# A helical minibinder on the sheet of a Nocardia YybH family protein

The starting design is an 80-residue minibinder that lays its first two helices across the strands and adjoining loops of its target, a YybH family protein from Nocardia. All structures and outcomes described here come from computation, not from experiment.

Target sequence: MTGQHTANSAPTAKFAETPQQLAELFVERLAAGDLDGLIELYEAGALFAPNPATEVSGSAAIREQLAGYVGAGARITLDLRRIAVIEDIALMSSNATVVGFGDQPLVTTTTEVARRQPDGRWLYAVDHPFFNH

Starting design: EEEEERIIRLLERALELLEKEAEEEEEEEEEEEEELRDEYQFILDAYYVLIFLLDKNGKSNERAERRARRYERRYEEFLQ

Predicted starting complex, target first:
């Protein structure tokens, strides 16, 4: 270990510096079963809305939702299709496949709003993982 | 809440820009069907998030639903 850590030469994936890295971190942390690290990707008041009739908000509720996936050993692939950035928000759409949760892979599209924080990190503000159309 | 209302405003601005870009692509002779289809899908996804946020905040989402239906029809034309 060194006494100087002025450069981020080792832990480059500790937080998302871009909206794209946010999706990458989500995939990595889910595969590692890192529930605490997954929650760190969300704003404290973030919305998680898997369908129009169901919504949860805030870290505790989102943790409960994600704990099910982590406990099952679920894994996800995210293929980011489009991103649009205006000011400090990014709208992202991905093709997603979730495996290890239930008997069949779930193939779906996800849409998220991420927001750039004052310190330069990007966090999820709205997460629509299973908005079906 | 005030944070959600700001997201709504920025998303509406993003949609204006996305729709303008899609209209410009429609006018170009070199447009590819796959790219335009993907653009319509993205606009449609954005409208669904906007509709969700408007409804959650007690705001009318009728205009957004009407616009989403327009893109639903255009997207369906690619699926023929």
């Amino acid at each position: 270990m060194t006494g100087q850590h002025t450069a981020n030469s080792a832990p480059t994936a500790k937080f998302a510096e871009t909206p794209q890295q946010l999706a990458e971190l989500f995939v990595e942390r889910l595969a590692a079963g890192d529930l605490d690290g997954l929650i760190e990707l969300y704003e404290a008041g973030a919305l998680f809305a898997p369908n129009p009739a169901t919504e949860v908000s805030g870290s505790a509720a989102i943790r409960e939702q994600l704990a099910g996936y982590v406990g099952a050993g679920a894994r996800i692939t995210l293929d980011l299709r489009r991103i649009a950035v205006i000011e400090d928000i990014a709208l992202m759409s991905s093709n997603a496949t979730v495996v290890g949760f239930g008997d069949q892979p779930l193939v779906t599209t996800t849409t998220e709003v991420a927001r750039r924080q004052p310190d330069g990190r990007w966090l999820y503000a709205v997460d629509h993982p299973f908005f079906n159309h | 809440e005030e944070e959600e209302e700001r997201i709504i405003r920025l998303l509406e601005r993003a949609l204006e820009l996305l729709e303008k870009e899609a209209e410009e692509e429609e006018e170009e002779e070199e447009e590819e069907e796959e790219e335009l289809r993907d653009e319509y899908q993205f606009i449609l996804d954005a409208y669904y998030v906007l509709i969700f946020l408007l409804d959650k905040n007690g705001k009318s989402n009728e205009r957004a639903e009407r616009r989403a239906r327009r893109y639903e029809r255009r997207y369906e034309e690619f699926l023929q």

On binder helix 1, Leu10 and Leu11 cover the target's hydrophobic Ile86, Ile89 and Leu91, while Arg6 and Arg13 pair with its acidic loop at Glu87 and Asp88. Helix 2 runs from salt bridges with target Arg81 and Arg82, across the sheet, to target Leu47. Every swap is made in the binder, on the running best.

## The central sheet

The variant E3V/A46K replaces Glu3, which forms a salt bridge with target Arg115, and Ala46, which grazes target Leu91. Compared with the starting design, it is predicted to reduce affinity greatly. Lys46 hydrogen-bonds to target Thr111 and the Met92 backbone, but the Arg115 bridge disappears, as does the bond from binder Asp45 to target Ser93. A long, charged side chain may crowd the sheet.

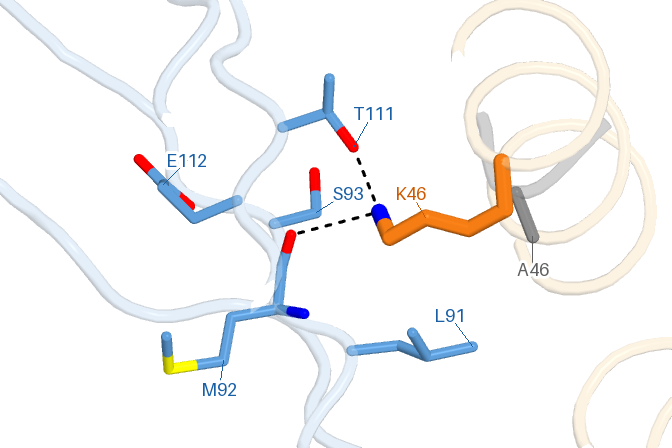
A46K near target Leu91, Met92 and Thr111, with the old side chain gray, the new one orange and target residues blue. Here and below, any dashes link polar atoms that lie close in one sampled model; some don't hold up in repeat predictions, and the text doesn't count them.

In A14I/L17I, both original residues only brush target Ile86. The pair helps predicted binding and becomes the running best. Ile14 rests against target Ala84, Ile86 and Leu91, while Ile17 remains peripheral. Fuller coverage of this hydrophobic patch is the likely benefit, although neither swap is tested alone.

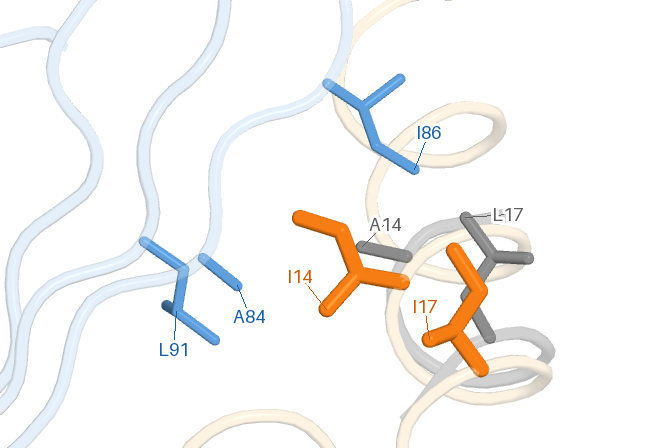
A14I/L17I with target Ala84, Ile86 and Leu91.

D45S/K56Q alters Asp45, which engages target Arg81, Ser93 and Thr111, and Lys56, which lies on target Leu47. Modelled binding after these swaps is much reduced. Ser45 and Gln56 hydrogen-bond to target Thr111 and Glu55, respectively, apparently a poor exchange for the aspartate's salt bridge to Arg81 and bond to Ser93.

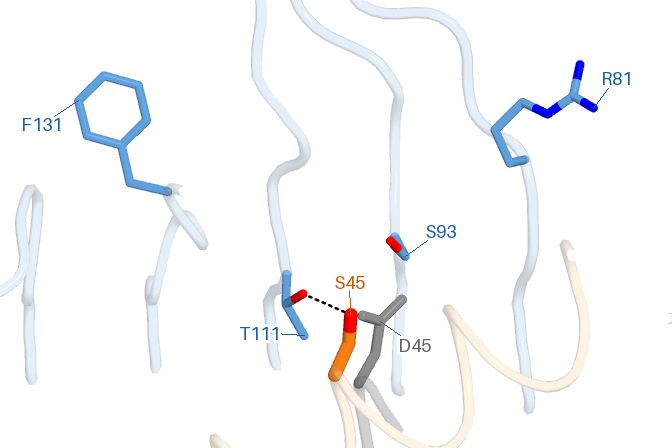
D45S with target Arg81, Ser93 and Thr111.

R13N/F42H replaces Arg13, which meets target Ile86 and Glu87, and Phe42, which spans target Arg82, Ile83, Ala84, Leu91 and Ser93. This variant is expected to bind far less tightly than the running best. Asn13 loses the Glu87 salt bridge, and His42 retains only Ser93. Lost charge pairing and a more polar residue on the sheet may both contribute.

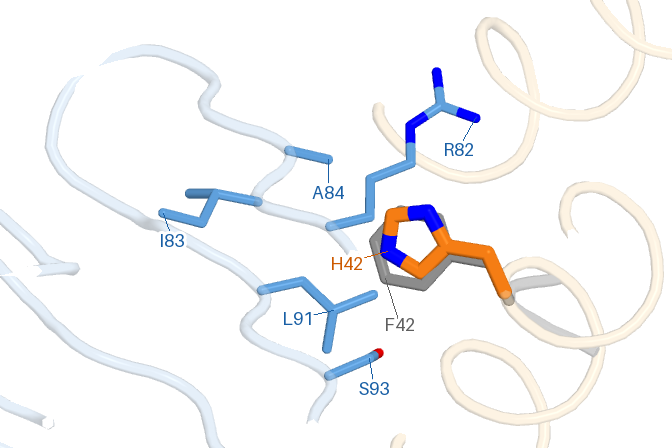
F42H with target Arg82, Ala84, Leu91 and Ser93.

## The far end of helix 2 and the neighboring helix 1

F52R/L53Y changes Phe52, which contacts target Leu47, Glu55 and His128, and Leu53, which sits on target Val126. Incorporating both is predicted to reduce affinity sharply. Tyr53 still reaches Val126, but Arg52 trades the ring's packing for a salt bridge to Glu55, and binder Phe42 loses part of its hold. This region seems to prefer nonpolar coverage.

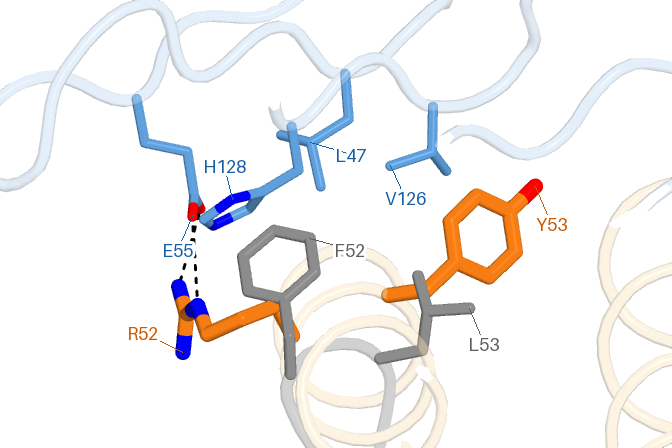
F52R/L53Y with target Leu47, Glu55, Val126 and His128.

L10I/D45F replaces Leu10, lying against target Ile86 and Ile89, and Asp45, the polar partner of target Arg81 and Ser93. Computed binding comes out far weaker than for the running best. The binder cannot be placed reliably, so its new contacts are unknown. A bulky ring may fit poorly in the aspartate's polar surroundings.

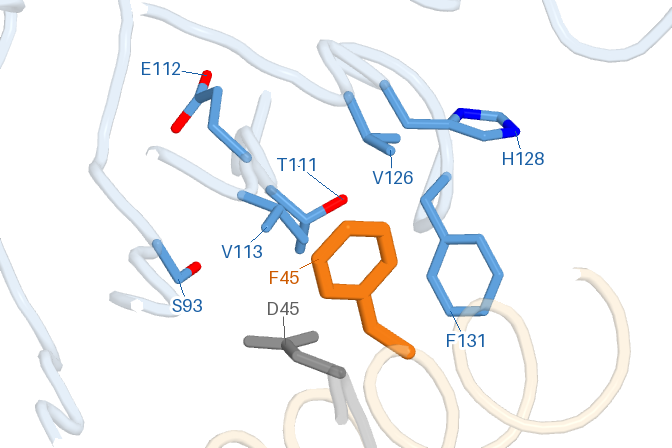
D45F with target Ser93, Thr111 and Phe131.

E3I/L53E removes Glu3, near target Glu43 and paired with Arg115, and Leu53, on target Val126. Relative to the running best, it is predicted to lower affinity greatly. Again, no dependable binding arrangement emerges. One plausible cost is stripping water from a carboxylate beside the nonpolar valine.

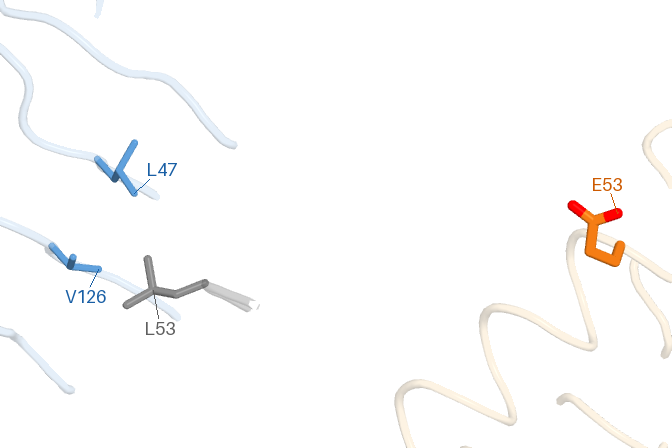
L53E, laid onto the earlier design's pose, with target Leu47 and Val126.

I7W/L53F enlarges Ile7 and Leu53, which rest on target Arg115 and Val126, respectively. In the model, the pair hurts binding. Both rings keep those partners, and Trp7 adds target Ile89, but binder Glu3, Leu11 and Asp45 lose their links to target Arg115, Leu91 and Ser93. The added bulk may shift the helices.

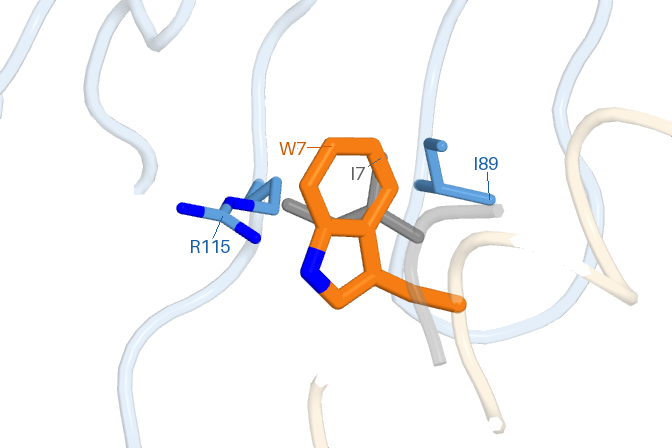
I7W with target Ile89 and Arg115, the old binder laid onto the new pose.

R13Y/L53F exchanges Arg13, which touches target Ile86 and pairs with Glu87, together with Leu53 on target Val126. Predicted binding is much reduced. Tyr13 and Phe53 preserve the local packing, but the salt bridge is gone, and binder Leu11 and Phe52 leave target Leu91 and His128. As with Asn13, the result suggests that the acidic loop favors a positive partner.

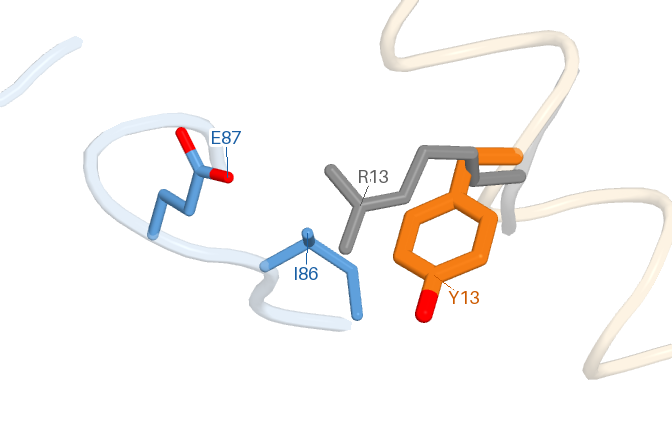
R13Y with target Ile86 and Glu87.

Q41Y/L53E changes Gln41, which leans on target Arg81, and Leu53, the partner of target Val126. The variant is expected to bind far less tightly than the running best. Its position on the target is unresolved, as with the other Glu53 variant, which casts suspicion on that shared swap without isolating it.

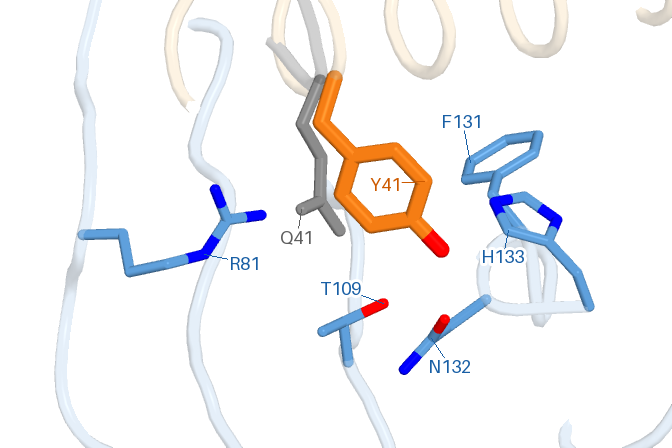
Q41Y, laid onto the earlier design's pose, with target Arg81, Thr109 and His133.

## The acidic loop and the arginine edge

R6L/V49A replaces Arg6, which bridges target Glu87 and Asp88, and Val49, which contacts target Thr111 and Phe131. Incorporating these swaps is predicted to cut affinity substantially. Leu6 finds no lasting partner, and Ala49 merely skims target Val113. Either the missing salt bridges or the thinner packing could be responsible.

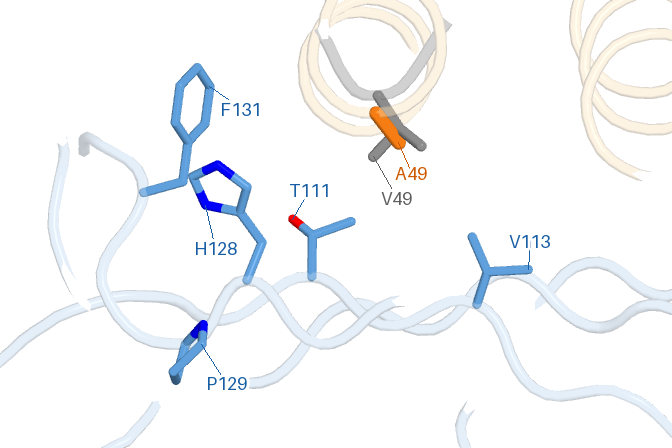
V49A with target Thr111, Val113 and Phe131.

L10I/Q41E alters Leu10, on target Ile86 and Ile89, and Gln41, on target Arg81. Computed binding comes out about equal to the running best, which is retained. Ile10 keeps the same partners, while Glu41 forms a salt bridge with Arg81 and reaches target His133. The bridge may add little because binder acids already serve that arginine.

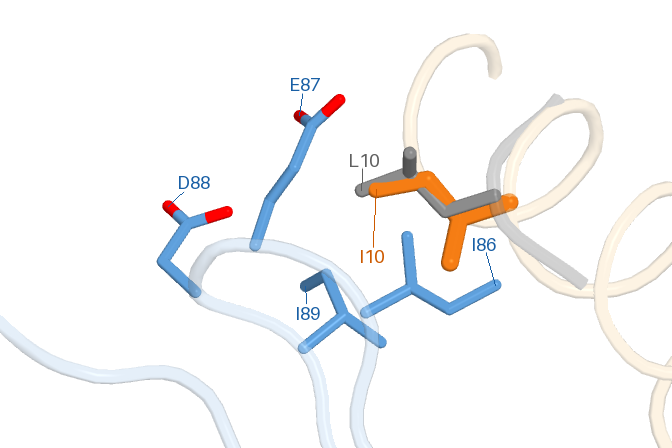
L10I with target Ile86 and Ile89.

E3K/F42I reverses the charge of Glu3, between target Glu43 and Arg115, and shrinks Phe42, which covers the sheet around target Ala84 and Leu91. It is predicted to enhance affinity and becomes the running best. Lys3 makes a backbone hydrogen bond with Arg115, and Ile42 meets target Arg81, Arg82 and Ser93. Binder Leu18 and Glu21 now engage Arg82, although Leu11, Asp45 and Phe52 shed contacts. Relief of repulsion from Glu43 and closer seating of helix 1 are both plausible causes.

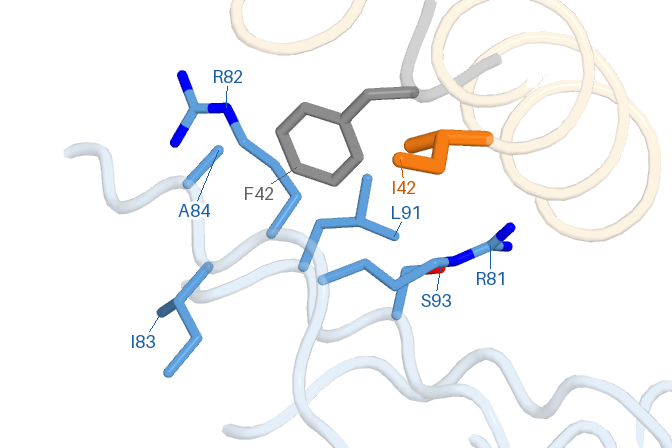
F42I with target Arg81, Arg82 and Ser93.

E21I/D38I replaces Glu21 and Asp38, which pair with target Arg82 and Arg81, respectively. These swaps hurt modelled binding. Ile21 has no persistent contact, and Ile38 scarcely reaches Arg81, suggesting that this positive edge is better served by acids.

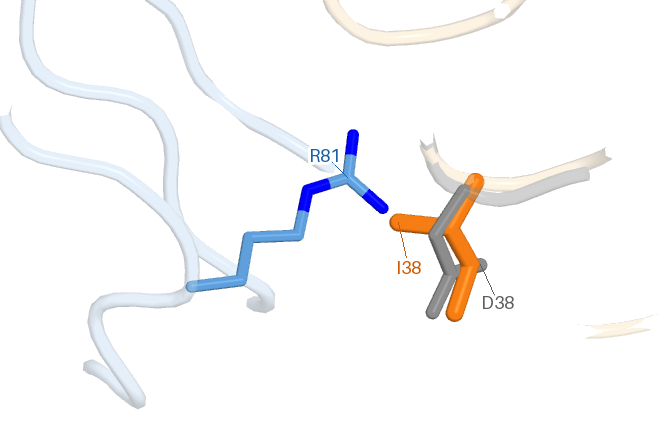
D38I with target Arg81.

## The hydrophobic flanks and outer surface

L10I/A68F changes Leu10, now against target Glu87 and Ile89, and Ala68, which lies off the interface on helix 3. Predicted binding is essentially unchanged, and the swaps are not kept. Ile10 adds target Ile86, while Phe68 stays out of contact. Position 10 appears to accept either aliphatic isomer.

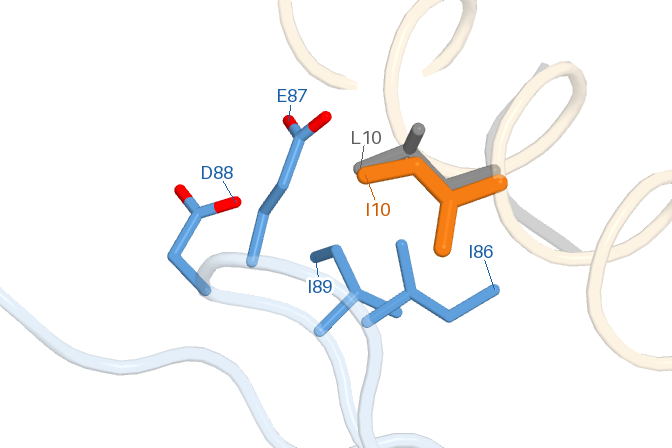
L10I with target Ile86, Glu87 and Ile89.

E25L/F52M replaces Glu25, which has no regular target partner, and Phe52, now on target Leu47 and Ala49. The variant is expected to bind about as tightly as the running best, which stays in place. Leu25 remains uninvolved, while Met52 keeps both contacts and adds target Glu55 and His128. A flexible nonpolar chain can apparently stand in for the ring.

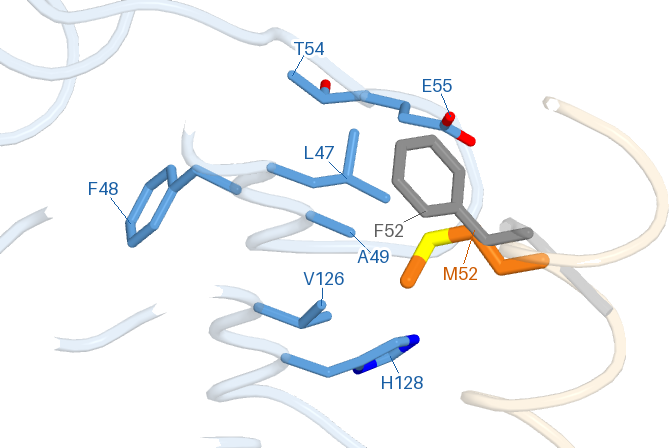
F52M with target Leu47, Ala49, Glu55 and His128.

## The interface as a whole

The best design carries E3K/A14I/L17I/F42I and is predicted to bind far better than the start, with a confidently modelled interface.

Final design: EEKEERIIRLLERILEILEKEAEEEEEEEEEEEEELRDEYQIILDAYYVLIFLLDKNGKSNERAERRARRYERRYEEFLQ

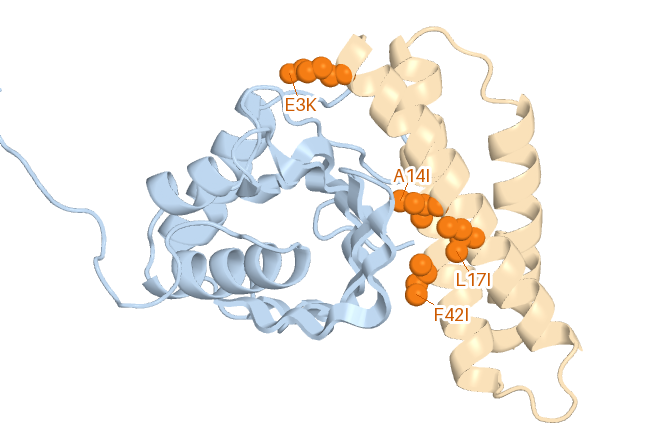
The final complex, with the target pale blue, the binder pale orange and side chains that differ from the start as orange spheres.

The predictions favor a moderately sized hydrophobic center bordered by complementary charges. Binder positions 10 and 14 suit aliphatic side chains over target Ala84, Ile86, Ile89 and Leu91. Position 42 suits isoleucine or phenylalanine, and position 52 phenylalanine or methionine against target Leu47. Binder Ile7, Ala46, Val49 and Leu53 are best retained.

Around this center, the models favor binder arginines at 6 and 13 facing target Glu87 and Asp88, and acids at 21 and 38 facing target Arg82 and Arg81. Binder Asp45 is worth keeping, whereas position 3 need not be acidic.

The predictions discourage removing these flanking charges, placing charge at binder positions 46, 52 or 53, and adding aromatic bulk at 7, 45 or 53. Because every variant combines two swaps, each single-position preference remains an inference.